Biochemist: The target is the AbrB/MazE/SpoVT family DNA-binding domain-containing protein from Flavonifractor plautii.

Target sequence: MPFVKVRGDGAITIPVELRRKHSVTPGTWYQVSVTSKGKIVLSPKRTVCSLCGAEVLSVDAVTGTCPYCKTILTDMVRSGFDLSSALKHMQHQRKNGSF

Starting minibinder: GSSSYEEAQELMMSFHVSIYKKDPKESISKEEAEKKFDEFVEELKKEEGGKEYVEFVEKNKPLFMKMTKKYLKILKKIAEQQ

Predicted complex (target, then binder):
């Protein structure tokens, strides 16, 4: 069980193992609360993608979309996207058990 | 197993990208969006592997129409970042 020391500015450093295990990355926001028993709790700030509605750690500042939606739409806009290619992609995902 | 949720999202994106790329700078009326939707369904019927999605897409037409304004706004922002 790791210990952390509160610094003079009131900061603590989340140990790297916890950051890696729980996807705590630079730029993510956490809501701080205190339980009735006096425990300080950090909960991920809940953000919602404006397109898919998923709760994510952050959204694109310009579009309000999660990284998944932003990347796919960007690729579709930049490429010679067509319906045939999308259908082939969906069928490939189905055969590979996407996710 | 396949995930119908991801497939629904890709179909939604495909439809709105097709609208945007044809006319990227114009507002689209409800009537024109519905015309483009019917065209999308006809293209879906013609494409290999597309027929299995026709019933789903037609059943969810209200959602596709509801999302049009939001998608076009976002696609315009993405294109402006080029």
């Amino acid at each position: 069980m790791p210990f952390v020391k509160v610094r003079g500015d009131g900061a603590i450093t989340i140990p790297v193992e916890l950051r890696r295990k729980h996807s705590v990355t630079p730029g993510t926001w956490y809501q701080v609360s205190v339980t009735s028993k006096g425990k300080i709790v950090l909960s991920p700030k809940r953000t919602v993608c404006s397109l898919c509605g998923a709760e994510v750690l952050s959204v694109d500042a310009v579009t309000g979309t999660c990284p998944y939606c932003k990347t796919i739409l960007t690729d579709m806009v930049r490429s010679g996207f067509d319906l045939s290619s999308a259908l082939k992609h969906m069928q490939h995902q189905r055969k590979n058990g996407s996710f | 197993g396949s995930s119908s949720y991801e497939e629904a999202q890709e179909l939604m994106m495909s439809f709105h990208v097709s609208i945007y790329k044809k006319d990227p700078k114009e507002s689209i009326s409800k009537e024109e969006a519905e015309k483009k939707f019917d065209e999308f369904v006809e293209e879906l019927k013609k494409e290999e592997g597309g027929k299995e999605y026709v019933e789903f897409v037609e059943k969810n037409k209200p959602l596709f129409m509801k999302m049009t304004k939001k998608y076009l706004k976002i696609l315009k922002k993405i294109a402006e970042q080029q």

Structural biologist: The structures and effects described here come from predictions rather than measurements, and real binding may differ.

Biochemist: Would changing the binder's Met13 to Arg, Glu47 to Ser and Tyr71 to Glu be worthwhile?

Structural biologist: No, predicted binding declines sharply. Met13 normally lies against target Cys69, Ile72, Leu73 and Met76, Glu47 against target Leu83, Ser84 and Leu87, and Tyr71 against target Leu51 and Leu73. This design has no reliable pose, plausibly because it puts charges against hydrophobic surfaces. The starting binder remains the parent sequence, our best so far.

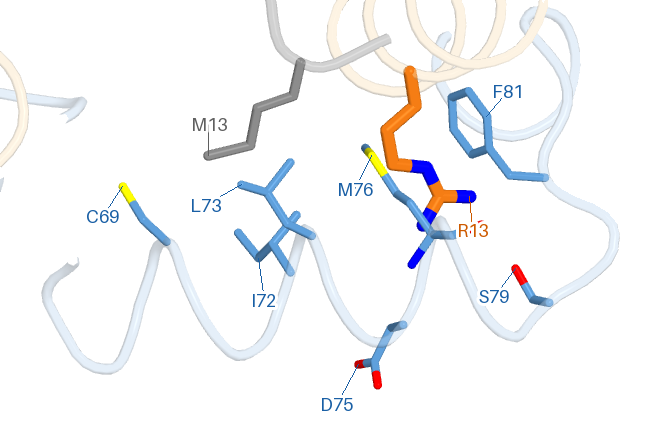
Met13 to Arg, overlaid on the parent's pose near target Ile72, Leu73 and Met76, with the old side chain gray, the new orange and target residues blue. The close-ups each come from a single predicted structure, whose polar contacts are dashed; a bond that most other predictions lack is treated as absent in the text.

Biochemist: If we introduce Glu6 to Gly, Glu7 to Tyr and Gln9 to Glu, should we expect improvement?

Structural biologist: No, expect no meaningful change. Tyr7 keeps the packing on target Met90 but forfeits the salt bridge to target Arg94. Glu9 loosens contact with target Cys52, and Gly6 only grazes target Tyr68. That salt bridge appears dispensable, and the parent stays.

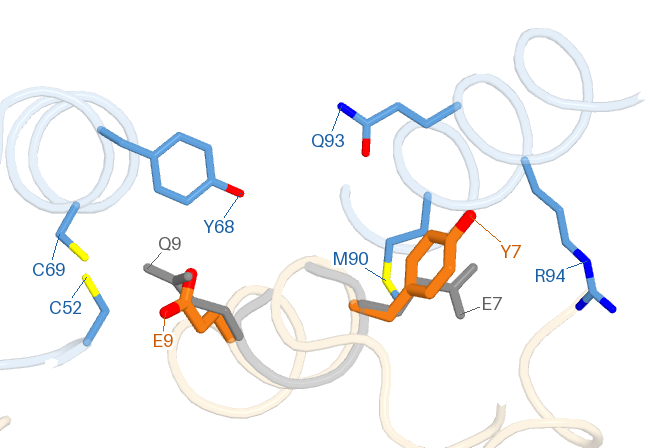
Glu7 to Tyr and Gln9 to Glu, with target Cys52, Met90 and Arg94.

Biochemist: Might Glu7 to Val, Gln9 to Gly and Tyr71 to Ile bind more poorly?

Structural biologist: Yes, much poorer binding is expected, with no trustworthy pose. Ile is hydrophobic but may not reach across target Leu51 and Leu73 as Tyr71 does. Val7 and Gly9 could also destabilize the first helix, so the cause is unresolved.

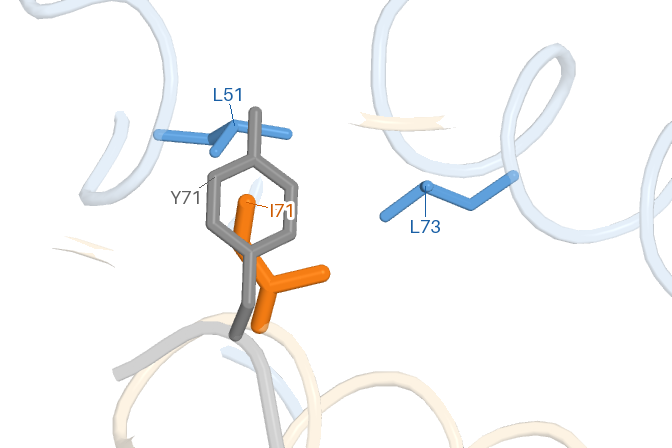
Tyr71 to Ile, beside target Leu51 and Leu73.

Biochemist: What is the expected effect of Gln9 to Met and Tyr53 to Trp?

Structural biologist: Essentially none. Met9 adds target Leu51 to its Cys52 contact, while Trp53 keeps target Met90 but loses Leu87. Gain and loss may cancel, and neither change is kept.

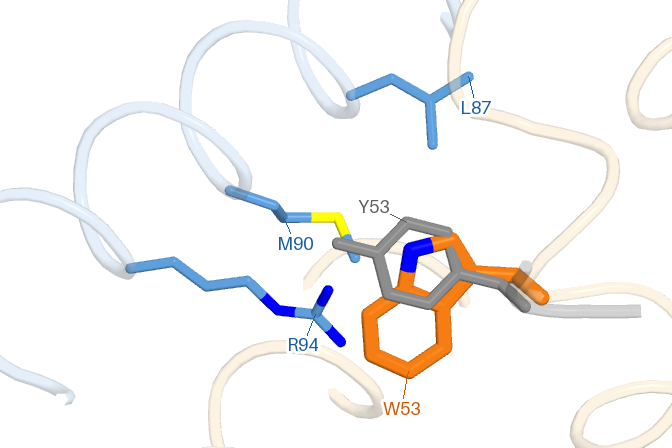
Tyr53 to Trp, near target Leu87, Met90 and Arg94.

Biochemist: With Glu47 to Lys and Lys70 to Leu, would the binder hold more firmly?

Structural biologist: No, about as firmly as before in the model. Lys47 retains only target Leu87. Leu70 still touches target Leu51 but cannot hydrogen-bond to the neighboring Ser50 backbone. Neither original charge seems essential.

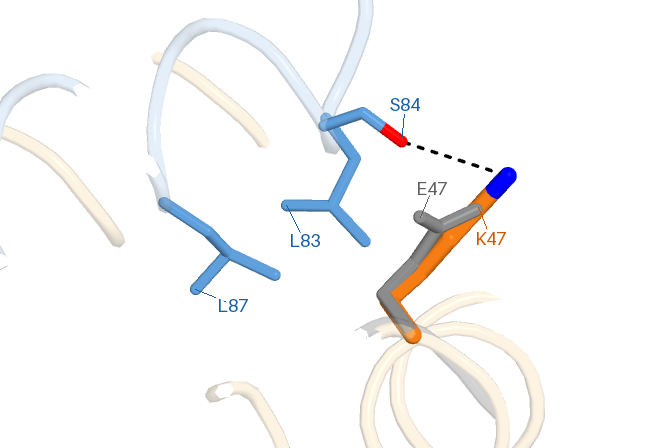
Glu47 to Lys, with target Leu83, Ser84 and Leu87.

Biochemist: Would Gln9 to His and Glu43 to Ile be worth keeping?

Structural biologist: Not especially; predicted binding barely changes. His9 rests on target Cys52 and Ile43 on target Leu83, just as their predecessors do, so the new chemistry finds no new partner.

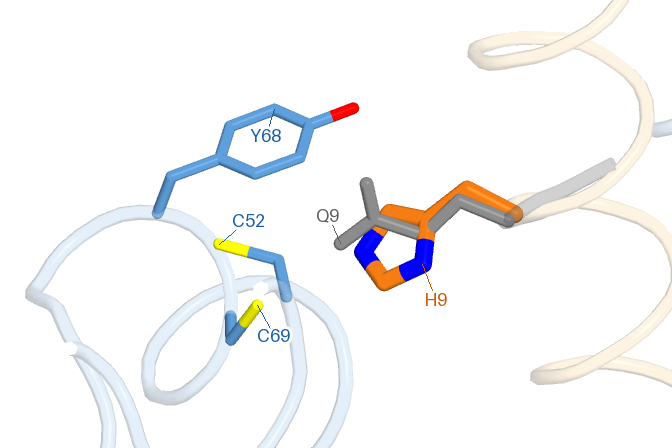
Gln9 to His, near target Cys52, Tyr68 and Cys69.

Biochemist: Should Tyr5 to Phe and Lys70 to Thr improve the binder?

Structural biologist: No, expect much the same binding. Without the hydroxyl, Phe5 trades a hydrogen bond to the target's Cys52 backbone for packing. The shorter Thr70 hardly reaches target Ser50 and Leu51, again suggesting that the binder's Lys70 is replaceable.

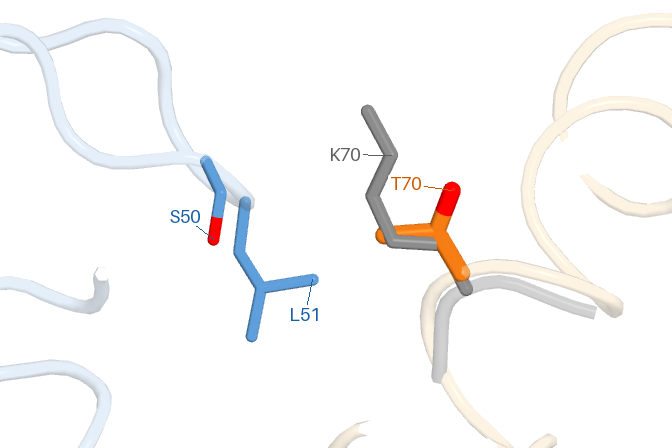
Lys70 to Thr, beside target Ser50 and Leu51.

Biochemist: Might Ser2 to Trp, Gln9 to Phe and Leu44 to Ile weaken binding?

Structural biologist: Yes, poorer binding is expected. Trp2 reaches target Met90, and Phe9 extends from target Cys52 to Tyr68 and Cys69. However, Ile44 keeps target Leu83 while losing Leu87, and the binder's Lys21 switches backbone partners. Added aromatic contact guarantees nothing, though no single change can be blamed.

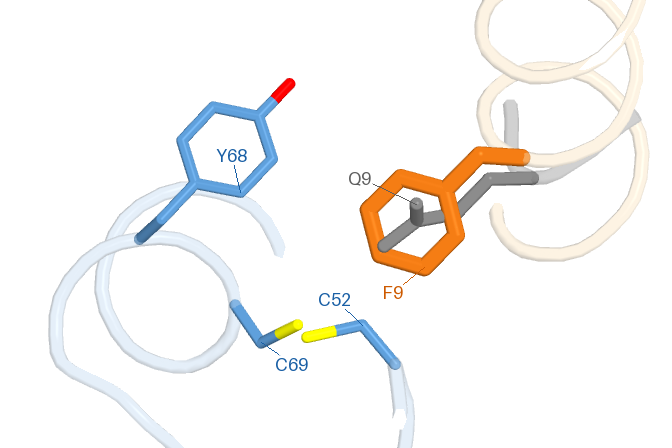
Gln9 to Phe, with target Cys52, Tyr68 and Cys69.

Biochemist: What should Glu6 to Tyr, Glu47 to Ile and Tyr71 to Glu do?

Structural biologist: They are expected to diminish binding greatly, leaving no dependable pose. Glu6 has no steady contact to lose, and position 47 tolerates Lys. Suspicion falls on replacing the Tyr71 ring with a carboxylate beside the target's leucines, although that change never appears alone.

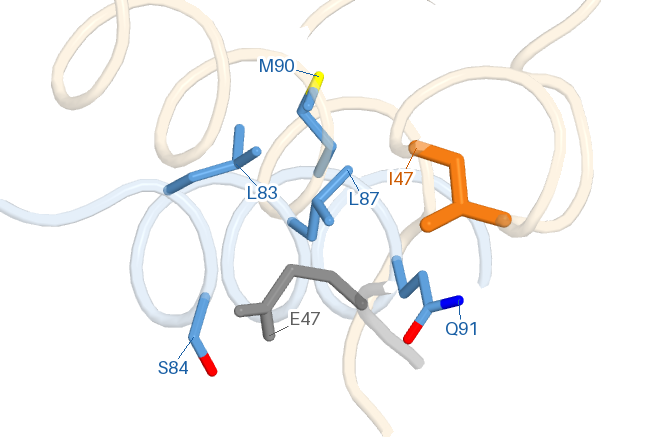
Glu47 to Ile, overlaid on the parent's pose near target Leu83, Ser84 and Leu87.

Biochemist: Would Glu6 to Leu and Gln82 to Glu tighten the hold?

Structural biologist: No, the modelled hold is about the same. Leu6 gains packing on target Tyr68, and Glu82 turns a hydrogen bond with target Arg78 into a salt bridge. At the chain's end, water may compete with that pairing. The parent is unchanged.

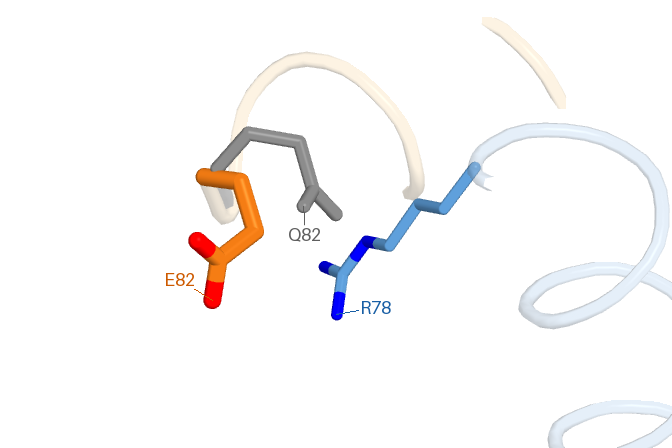
Gln82 to Glu, beside target Arg78.

Biochemist: Are Gln9 to Thr, Met13 to Leu and Met67 to His worth adopting?

Structural biologist: No, predicted binding falls steeply. Leu13 keeps target Ile72, Leu73 and Met76 but misses Cys69, perhaps lacking methionine's reach. Thr9 only brushes target Cys52, and His67 leaves target Leu51. The binder's Tyr71 also loses target Leu73, so packing thins across neighboring patches.

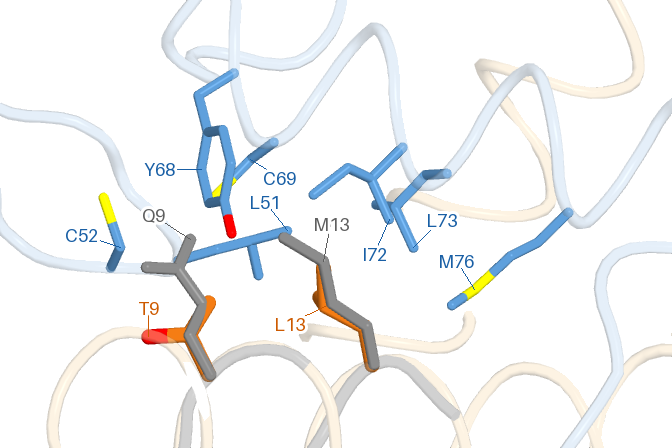
Met13 to Leu and Gln9 to Thr, with target Cys52, Cys69, Ile72, Leu73 and Met76.

Biochemist: If we introduce Glu6 to Gln and Lys21 to Ile, should we expect improvement?

Structural biologist: Yes, improvement is expected. In the first helix, Lys21 hydrogen-bonds to the target's backbone at Met76 and Ser79; Ile21 instead packs against target Phe81, which the binder's Ser18 now also touches. Gln6 only skims target Tyr68 and Gln93. Covering the aromatic ring is a plausible reason, but the changes are not separated. Both enter the parent sequence.

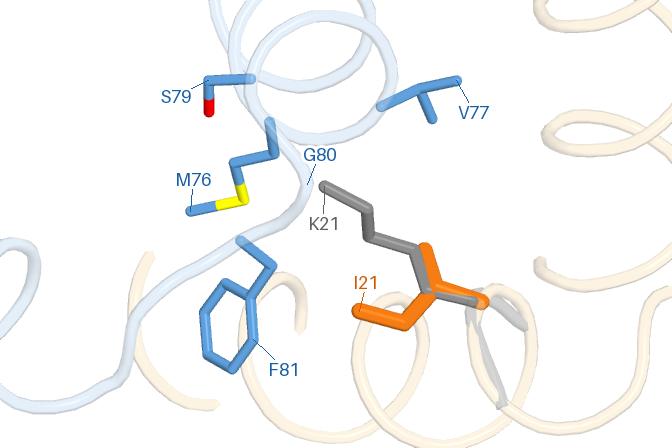
Lys21 to Ile, near target Met76, Ser79 and Phe81.

Biochemist: Might Ser2 to Pro, Glu10 to Phe and Asp23 to Glu bind more poorly?

Structural biologist: No, that design should bind better. Glu10 hydrogen-bonds to target Tyr68 and His89 and touches Met90. Phe10 instead nestles among target Ile72, Met76, Ala86, His89, Met90 and Phe99, a largely hydrophobic pocket suited to a ring. Pro2 and Glu23 make little or no contact, although the binder's N-terminus now settles against target Arg94 and Phe99. Phe10 is the likeliest contributor, and all three changes are carried forward.

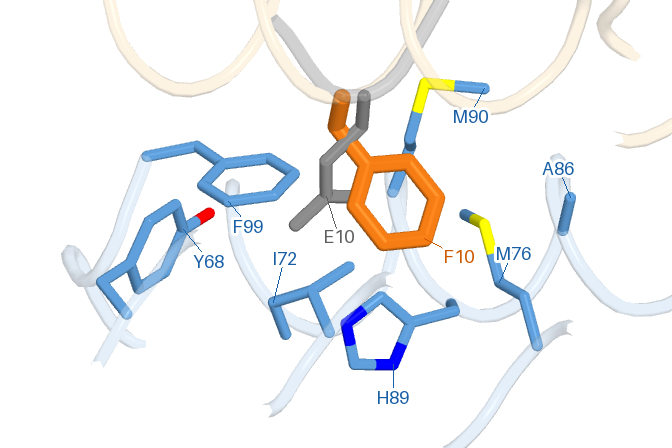
Glu10 to Phe, among target Ile72, Met76, Ala86, His89, Met90 and Phe99.

Biochemist: What is the expected effect of Phe10 to Thr, Tyr53 to Leu and Lys70 to Leu?

Structural biologist: Diminished binding is expected. Small Thr10 retains only target Met90. Leu53 gives up hydrogen bonds to target Gln91 and Arg94 and scarcely meets Leu87 or Met90. Leu70 appears earlier without apparent harm, so the lost aromatics are the stronger suspects. We keep the parent.

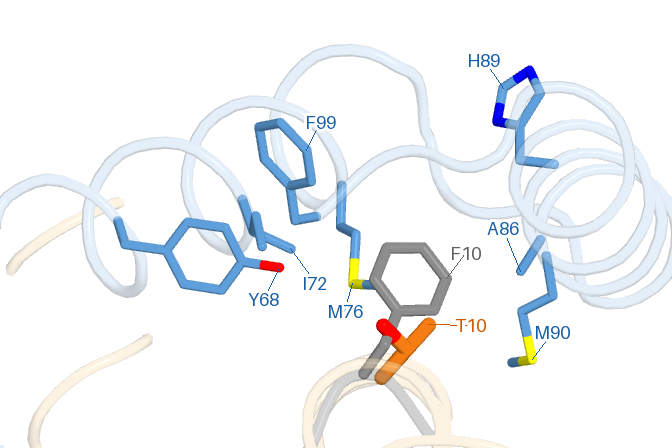
Phe10 to Thr, among target Ile72, Met76, His89, Met90 and Phe99.

Biochemist: With Ile21 to Leu and Glu43 to Trp, would the binder hold more firmly?

Structural biologist: No, about as firmly by prediction. Leu21 meets target Gly80 and Phe81, where Ile21's contact is only light in the current parent, and Trp43 covers target Leu83 and Leu87. Meanwhile Phe10 loses target Ile72 and Ser18 leaves target Phe81, possibly offsetting those gains.

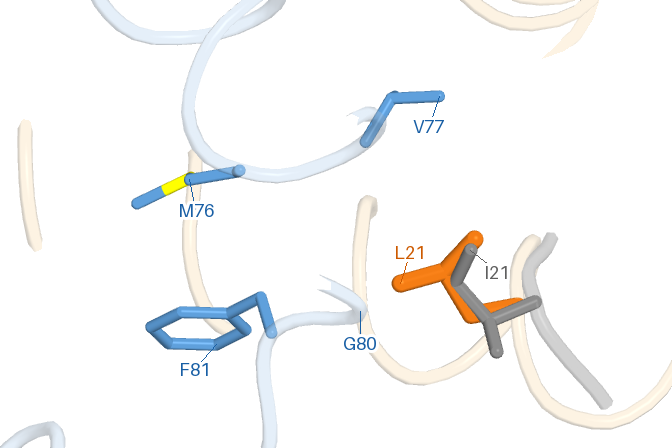
Ile21 to Leu, beside target Gly80 and Phe81.

Biochemist: Would Tyr5 to Phe and Glu52 to Arg be worth keeping?

Structural biologist: Not especially; computed binding barely moves. Phe5 again packs on target Cys52. Arg52 loses the hydrogen bond to target Gln91 and the salt bridge to Arg94, lying against that like-charged residue instead. This edge seems forgiving, perhaps because water screens the charges.

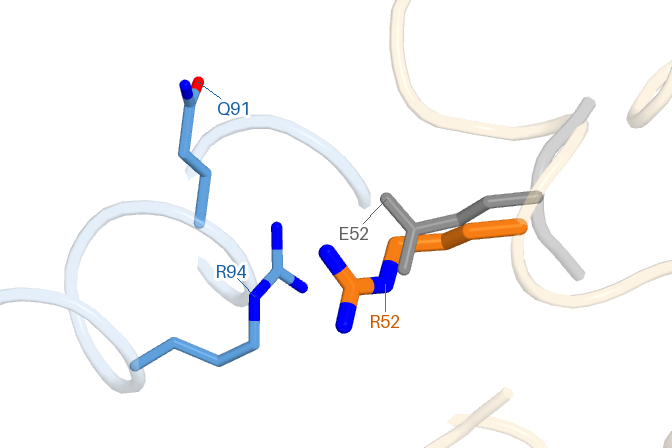
Glu52 to Arg, near target Gln91 and Arg94.

Biochemist: Should we expect improvement from Tyr71 to Trp and Ile74 to Asp?

Structural biologist: No, expect a large decline. In the third helix, Trp71 keeps target Leu51 but loses Leu73. Asp74 abandons Ile74's packing on target Leu51, Thr63 and Thr65, and Met13 slips off target Cys69. An ill-fitting ring, a charge on a nonpolar patch, or both could be responsible.

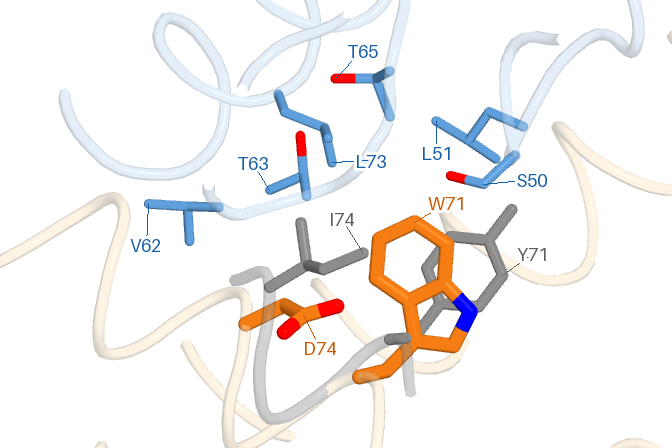
Ile74 to Asp and Tyr71 to Trp, with target Leu51, Thr63, Thr65 and Leu73.

Biochemist: Might Ser3 to Asn, Glu48 to Arg and Ile78 to Lys bind more poorly?

Structural biologist: Yes, far poorer binding is expected. Asn3 still touches target Arg94, and position 48 remains marginal. Ile78 sits among target Lys70, Leu73, Thr74 and Val77; Lys78 hydrogen-bonds to that threonine but loses the target's Lys70 and Val77. The binder's Leu75 also leaves target Leu73. The new bond probably cannot repay the lost packing.

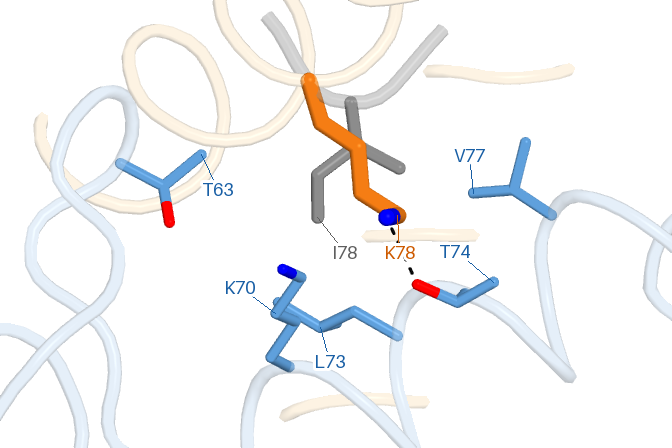
Ile78 to Lys, among target Lys70, Leu73, Thr74 and Val77.

Biochemist: What should Ser3 to Val, Met13 to Leu and Ser14 to Gly do?

Structural biologist: They are expected to diminish binding greatly. Leu13 again misses target Cys69, Gly14 largely releases target Phe81, and Val3 pulls back from target Arg94. Both Leu13 designs fare badly, which implicates it, but glycine may also loosen the helix.

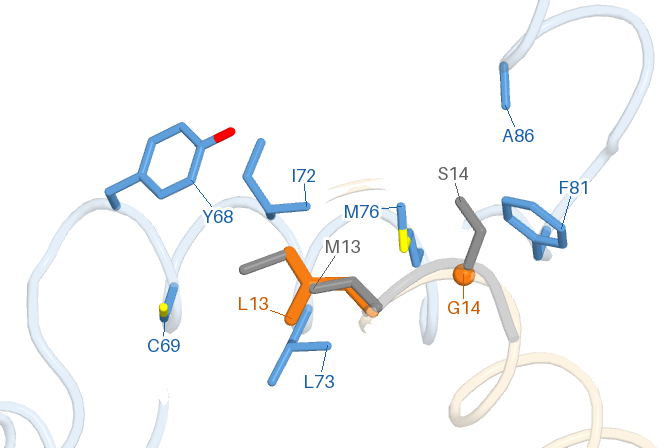
Met13 to Leu and Ser14 to Gly, near target Cys69, Leu73, Met76 and Phe81.

Biochemist: Which design is best overall?

Structural biologist: The one carrying Ser2 to Pro, Glu6 to Gln, Glu10 to Phe, Lys21 to Ile and Asp23 to Glu. Its interface is modelled confidently, and it is predicted to bind far better than the starting binder.

Final sequence: GPSSYQEAQFLMMSFHVSIYIKEPKESISKEEAEKKFDEFVEELKKEEGGKEYVEFVEKNKPLFMKMTKKYLKILKKIAEQQ

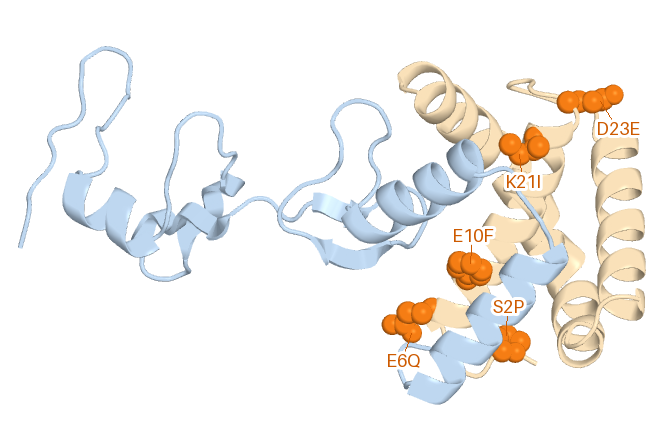
The final complex, with the target pale blue, the binder pale orange and side chains that differ from the start as orange spheres.

Biochemist: So what does this target want from a binder?

Structural biologist: The predictions favor well-fitted hydrophobic packing. On the first helix, that means an aromatic at 10 between target Ile72, Met76 and Met90, a long, flexible Met13 reaching target Cys69, and Ser14, Val17 and Ser18 covering target Phe81, with Ile or Leu nearby at 21. Leu44 and Tyr53 cover target Leu87. The third helix supplies Tyr71 across target Leu51 and Leu73, followed by nonpolar Ile74, Leu75 and Ile78.

Binder positions 5, 6, 43, 47, 52, 70 and 82 appear more tolerant, and individual salt bridges seem to matter little. Since the changes come in groups, each assignment is an inference. Still, the predictions argue against charges at 13, 71, 74 or 78, a small residue at 10, and even conservative replacements for Met13 or Tyr71.